# Tuning a minibinder against a bacterial alkylhydroperoxidase

The starting design is a helical minibinder of 91 residues that rests its second, third and fifth helices and its C-terminal tail against a bacterial alkylhydroperoxidase. All structures and binding effects described here are computed, not measured.

Target sequence: MAQTERPLSLPARTEADPDPAVAEALAKAKAQTGMIPNMYARMANVPGLLDAYLGGYNAFRKNSEFTPAEQEIILLTISRVNGCTYCVAAHSAIADMNKVPTEVTDALRDGKPLPDARLDALSTFTAAFVESRGLPTAAQVDAFLAAGYTETDILQILLAVSVKTISNYANHLFHTPVDGMFAHRAWEE

Starting binder sequence: GIMDEVEAAKKNYPWEFLFLVEYGKVFFGVDVDDEEEYEALSIFILGVFDYRGAWVNGESYDDVDEKMKDYLSDDEIEAAKQVVENFYRMV

Structure prediction before any mutation:
């Protein structure tokens, strides 16, 4: 499990928090999703962290040219490479709800090639981008573009990596428990 | 009919249905023990699933709008679309 040896002792915060910045940030998050995910409750210890995360995440979801399936592949790939048990579980469940075939999510969870060549190129480049710390080789960029993606797609992957670094690393630090609605897709590296 | 579709949706998407029932209790104040309120919520959830289906397939909402206008208010249709935008894209 990709978790720090010493978890942070900061608490899960609530929308009833006496700090109005915390309460407002969590009320905003709850208005979006119908609940306060365990991850958001921990990020809210620094309300600006949660706000930055939600802003970037929503920008990726709303403004990318990626299909819903492609978005799930990117997010799950990043989370698997970073070893985040919380985000692999959550994004596996969300991918199911967005009609991504189980065959694809199984392959992503196991770090195996995807059956569709274009989607495999997407996952392969995303993984290389994370693993290289943003330094893909010319050959890796060329292969990604040859699969039919664009340079602006690379910037959208950068955005996704940036926001999932916040969530993946926050979960490493907190040892965040997986929410009940995601528990059926639990994952360990 | 519509209620046959609701029963099929419960079978096909049991986790999503259960969560959206809880969503309806919290945000719409639905009394799930009231049969009429629960039926109305169940039809709303079916609408959510139909809009989600159109969205993931890259289809316009026109056919779903035409179907659901017989069962849902304009505000409920907008709420169903917002659930697709928010619930299915969380964390």

On the binder's second helix, Glu16, Phe19 and Tyr23 meet target Met97, Met181 and Gly34, respectively. The third helix places Arg52 beside another positive charge, target Lys99. In the tail, Met90 lies against target Thr33, Met181 and Phe182, while Val91 nestles among target Pro37, Met39, Tyr40 and Phe182.

Each round makes one or two swaps in the baseline, the best binder so far.

## Round 1: W15G and R89N

Our model estimates that W15G with R89N boosts binding. On the second helix, Trp15 has no stable contact, whereas Gly15 hydrogen-bonds through its backbone to target His184, perhaps because less bulk allows a closer approach. On the fifth helix, Arg89 leans on target Arg61 and makes a backbone hydrogen bond to target Tyr57; Asn89 only grazes that area. Neither swap can be credited alone, and both enter the baseline.

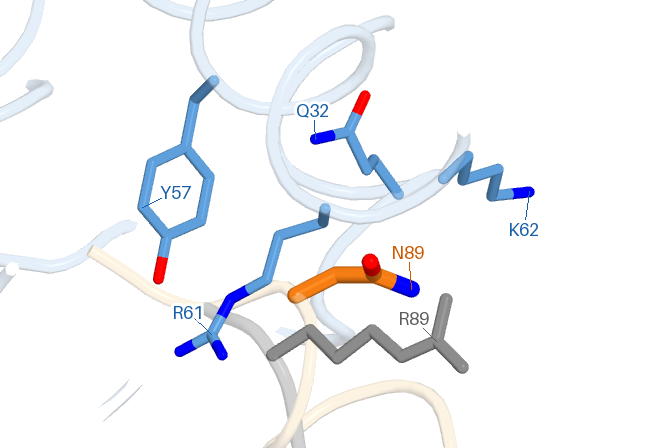
R89N near target Gln32, Tyr57, Arg61 and Lys62, with the old side chain gray, the new one orange and target residues blue. Here and below, any dashes link polar atoms that lie close in one sampled model; some don't hold up in repeat predictions, and the text doesn't count them.

## Round 2: F27Y and V91Y

The F27Y and V91Y mutant looks like a step backward in the prediction. Either ring at position 27, on the second helix, touches target Gly34. Tyr91 keeps valine's partners and reaches target Tyr57, Tyr86, Ala90 and Ile94, but binder Met90 loses target Phe182. The larger residue may gain its contacts by displacing its neighbor. The baseline stands.

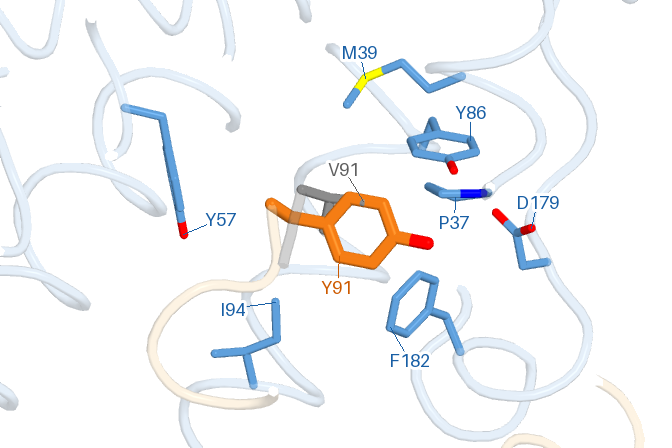
V91Y among target Pro37, Met39, Tyr57, Tyr86, Ile94 and Phe182.

## Round 3: G53D

In this binder, G53D is predicted to boost binding greatly. Gly53, on the third helix, has no lasting contact, while Asp53 lies against target Lys99 and forms a salt bridge with it. The carboxylate plausibly also offsets the positive charge of binder Arg52 next door. Elsewhere, binder Tyr23 gains target Met35 and Met181, and binder Phe49 gains target Met97. The swap is kept.

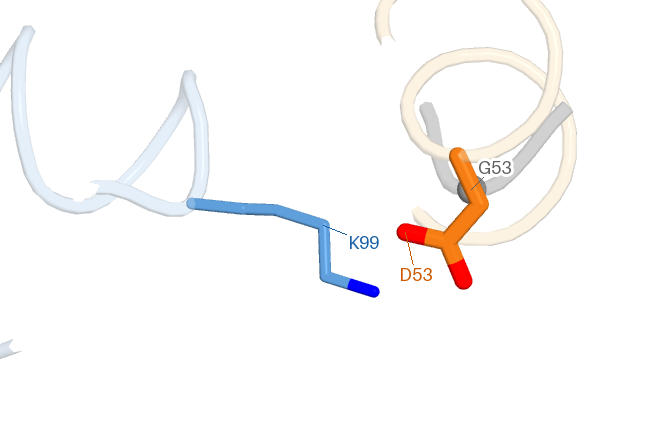
G53D beside target Lys99.

## Round 4: L18E and I77L

Computationally, the binder carrying L18E and I77L binds less well than the baseline. Leu18, on the second helix, rests against target His184, a contact Glu18 does not sustain. Position 77, on the fifth helix, makes no consistent contact in either form. Lost nonpolar packing at position 18 is the likelier cause, though an internal effect of I77L is possible. Both are dropped.

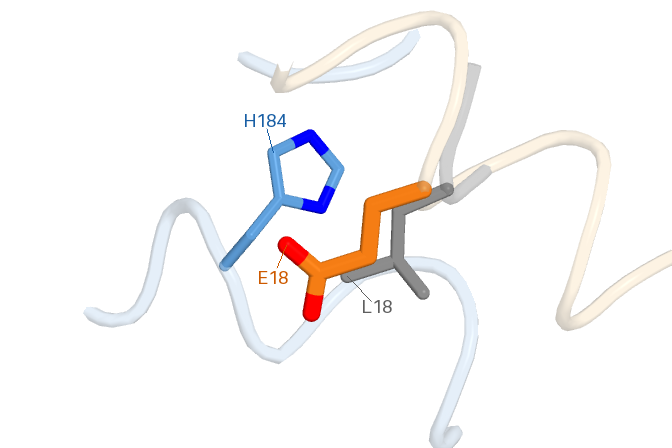
L18E beside target His184.

## Round 5: V56Y and Y88E

Our model estimates that V56Y with Y88E diminishes binding. On the third helix, Val56 touches target Asn98; Tyr56 adds a hydrogen bond to it and reaches target Lys99. On the fifth helix, Tyr88 lies along target Arg61 and hydrogen-bonds to that residue's backbone and to target Gln71. Glu88 retains only the bond from its own backbone to Arg61. Either swap could be responsible, and neither is kept.

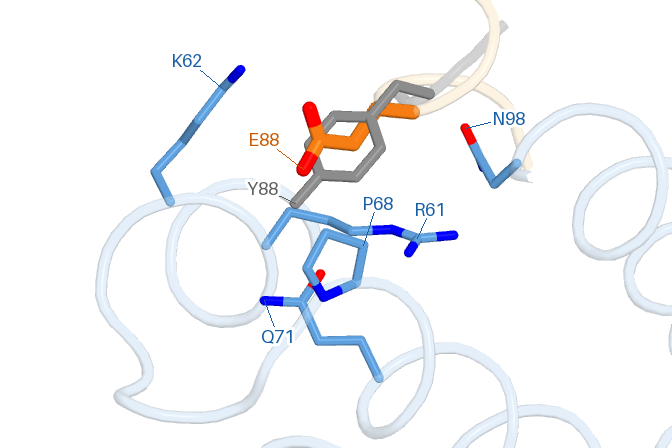
Y88E near target Arg61, Lys62, Pro68, Gln71 and Asn98.

## Round 6: L18E and M90L

As modelled, the L18E and M90L mutant looks like a large step backward. Glu18 merely brushes target His184, where leucine packs. In the tail, Leu90 keeps target Met35 and Phe182 and gains Pro37, but gives up methionine's contacts with target Thr33 and Met181. The drop exceeds that of round 4, which shares L18E, suggesting that branched leucine fits less well than long, flexible methionine. The baseline is unchanged.

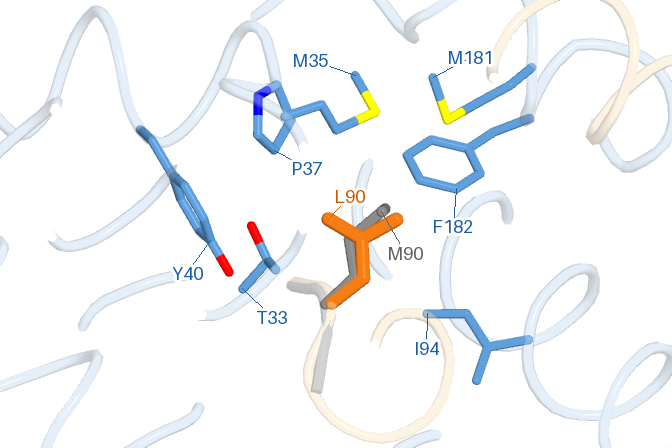
M90L among target Thr33, Met35, Pro37, Met181 and Phe182.

## Round 7: G15Q

In this binder, G15Q is expected to reduce binding. Gln15 touches target His184 and replaces glycine's backbone hydrogen bond with one from its side chain. Nearby, binder Phe19 loses target Ala93, and binder Glu16 leaves target Asp96. Making room for a side chain may shift the second helix. Gly15 stays.

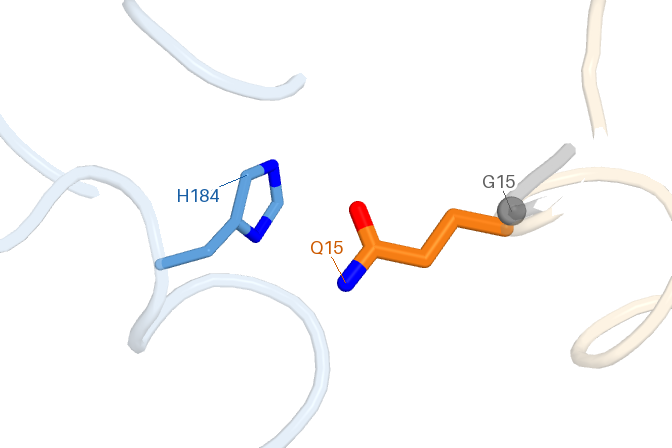
G15Q beside target His184, with the old binder laid onto the new pose.

## Round 8: Y23Q and R52V

Computationally, the binder carrying Y23Q and R52V binds far less well than the baseline. Tyr23 contacts target Met35 and Met181 and hydrogen-bonds to the backbone of target Thr33; Gln23 holds none of these. Val52 still touches target Met97, but lacks arginine's hydrogen bond to that backbone and its contact with target Lys99. Loosening two helices at once may explain the size of the loss. Both swaps are discarded.

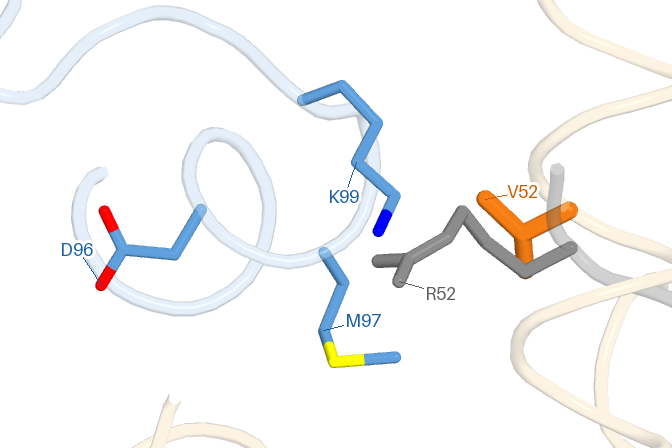
R52V near target Asp96, Met97 and Lys99.

## Round 9: V56Y

Our model estimates that V56Y alone diminishes binding. Here tyrosine trades valine's contact with target Asn98 for one with Lys99, and binder Phe49 and Arg52 stop packing against target Met97. The bulky ring may unsettle the third helix. This swap could therefore account for some of the loss in round 5, and Val56 remains.

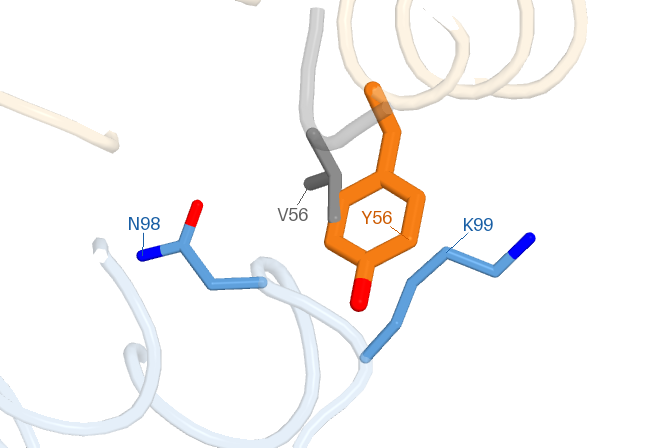
V56Y beside target Asn98 and Lys99.

## Round 10: M90H and V91E

The M90H and V91E mutant looks like a major setback in the prediction. In the baseline, Met90 and Val91 fill a largely nonpolar site that includes target Met35, Pro37, Met39 and Phe182. The variant cannot be placed reliably, so its contacts are unknown. Polar histidine and charged glutamate would probably be costly to bury there. The baseline keeps its tail.

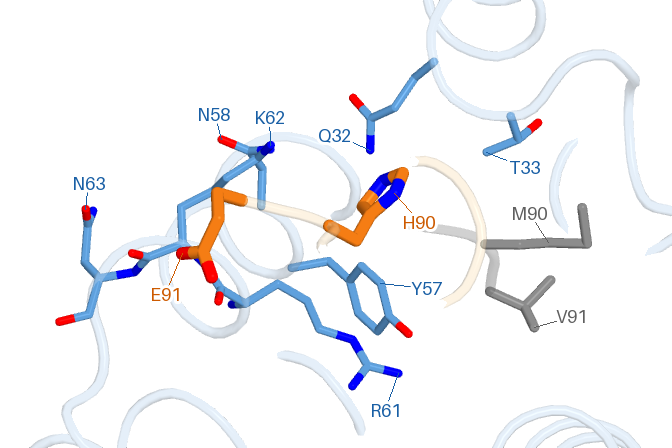
M90H and V91E, with the variant laid onto the earlier design's pose, near target Gln32, Thr33, Tyr57, Asn58 and Arg61.

## Round 11: E16D and F27A

In this binder, E16D with F27A is predicted to boost binding greatly. Asp16, like glutamate, touches target Asp96 and Met97 and remains near the negative charge of Asp96. At position 27, phenylalanine's contact with target Gly34 gives way to alanine's with target Met35. Smaller side chains may seat the second helix better, but these modest contact changes do not explain so large a gain. Both swaps are carried forward.

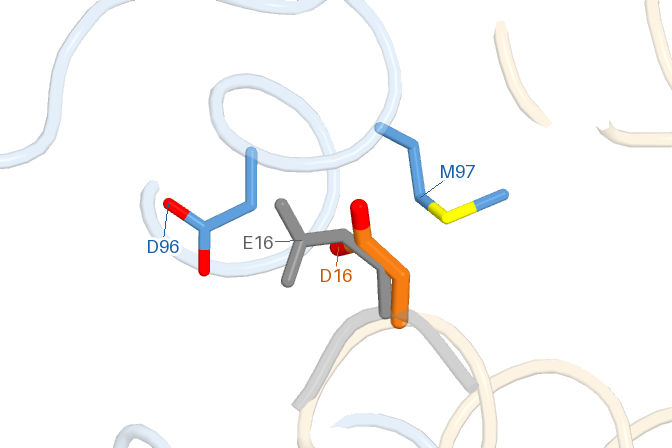
E16D beside target Asp96 and Met97.

## Round 12: E22F and M90S

Computationally, the binder carrying E22F and M90S binds much less favorably than the baseline. Glu22, on the second helix, lies against target Gly180 and Met181, while Met90 spans target Thr33, Met35, Pro37, Met181 and Phe182. No trustworthy arrangement emerges for the variant. Serine is probably too short and polar to replace methionine, although Phe22 may also contribute. Neither is kept.

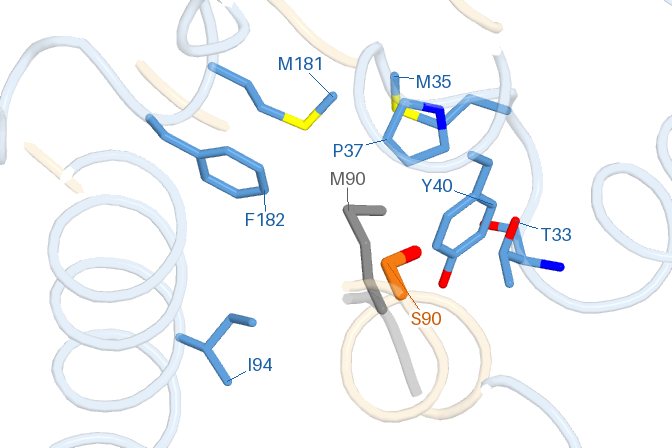
M90S among target Thr33, Met35, Pro37, Met181 and Phe182.

## Round 13: Y23S and N89Q

Our model estimates that Y23S with N89Q sharply diminishes binding. Ser23 loses tyrosine's hydrogen bond to target Thr33 and its contact with Met35, and scarcely reaches target Met181. Binder Ala27 also parts from Met35. Gln89 skims the same surface as Asn89, so the missing ring is the likelier cause. The baseline holds.

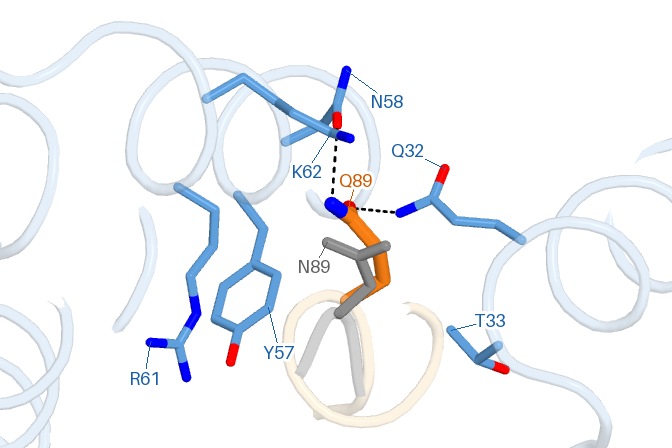
N89Q near target Gln32, Thr33, Tyr57, Asn58, Arg61 and Lys62.

## Round 14: Y23S and W55V

As modelled, the Y23S and W55V mutant looks like a long step backward. Ser23 again forfeits tyrosine's hold on the target. On the third helix, Trp55 rests on target Pro68, which the shorter Val55 does not engage. Every pair that removes Tyr23 fares far worse, which points to that residue without isolating it. Both aromatic residues stay.

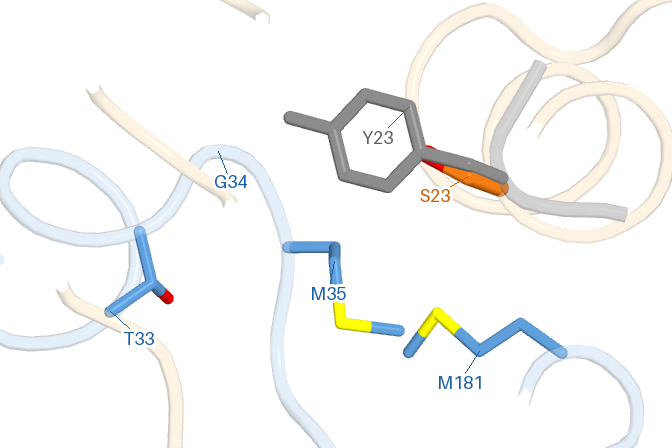
Y23S near target Thr33, Gly34, Met35 and Met181.

## Round 15: G15P and D16E

In this binder, G15P with D16E is expected to reduce binding. Pro15 touches target His184 but loses glycine's backbone hydrogen bond, possibly because proline is rigid and has no amide hydrogen. Glu16 keeps aspartate's packing against target Asp96 and Met97, with the like charges no longer close. Any relief from repulsion appears insufficient, and both swaps are dropped.

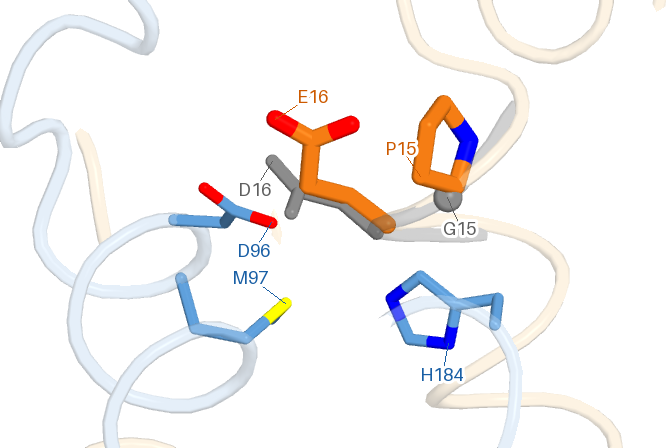
D16E and G15P near target Asp96, Met97 and His184.

## Round 16: D16Q and F87V

Computationally, the binder carrying D16Q and F87V binds more favorably than the baseline. Neutral Gln16 preserves the packing against target Asp96 and Met97, removes the like-charge pairing and hydrogen-bonds to the backbone of Asp96. On the fifth helix, Val87 touches target Met97, as Phe87 does. The contacts suggest that glutamine supplies the gain, though it is not tested alone. Both swaps are kept.

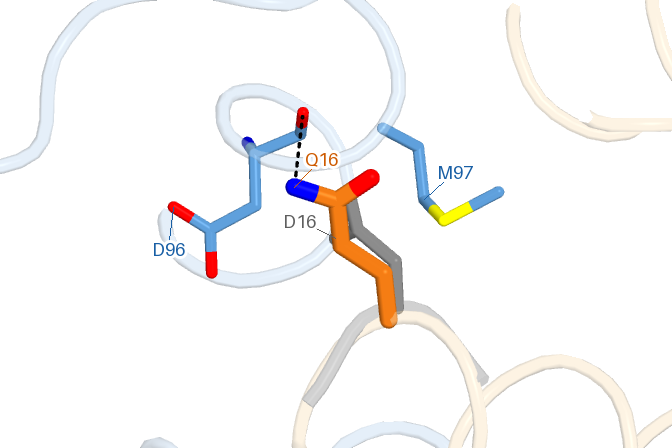
D16Q beside target Asp96 and Met97.

## The final design

The best design of the series carries W15G, E16Q, F27A, G53D, F87V and R89N relative to the start. It is predicted to bind far better, and its interface is modelled with confidence.

Final binder sequence: GIMDEVEAAKKNYPGQFLFLVEYGKVAFGVDVDDEEEYEALSIFILGVFDYRDAWVNGESYDDVDEKMKDYLSDDEIEAAKQVVENVYNMV

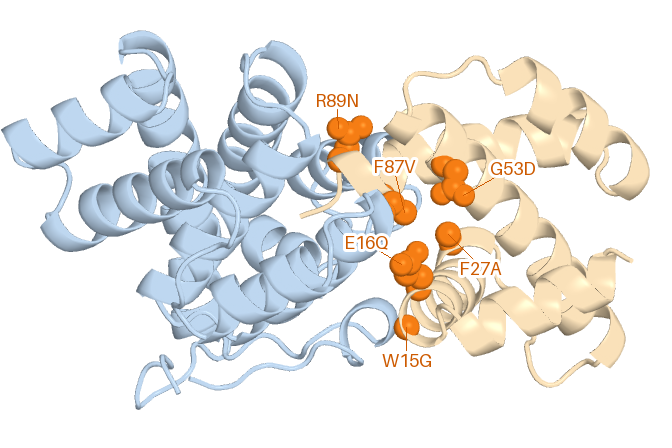
The whole final complex, with the target pale blue, the binder pale orange and side chains that differ from the start shown as orange spheres.

## What this target wants from a binder

The predictions favor a closely fitted nonpolar tail: methionine at binder position 90 to span target Met35, Met181 and Phe182, and compact valine at 91, whose backbone hydrogen-bonds to target Tyr40, Tyr53, His91 and Lys164. They also favor tyrosine at 23, which pairs a ring for the target's methionines with a hydroxyl for the backbone of Thr33. The largest predicted losses all involve replacing Met90 or Tyr23, always alongside a second swap.

Elsewhere on the second helix, the favored designs have glycine at 15 and leucine at 18 beside target His184, a neutral amide at 16 facing target Asp96, and a small residue at 27. On the third helix, the clearest preference is aspartate at 53 opposite target Lys99. Binder Arg52, Trp55 and Tyr88 appear worth retaining, on less direct evidence.

The predictions argue against polar replacements at 90 and 91, loss of the ring at 23, glutamate at 18, and added bulk at 15, 56 or 91, where a larger side chain can make new contacts at its neighbors' expense.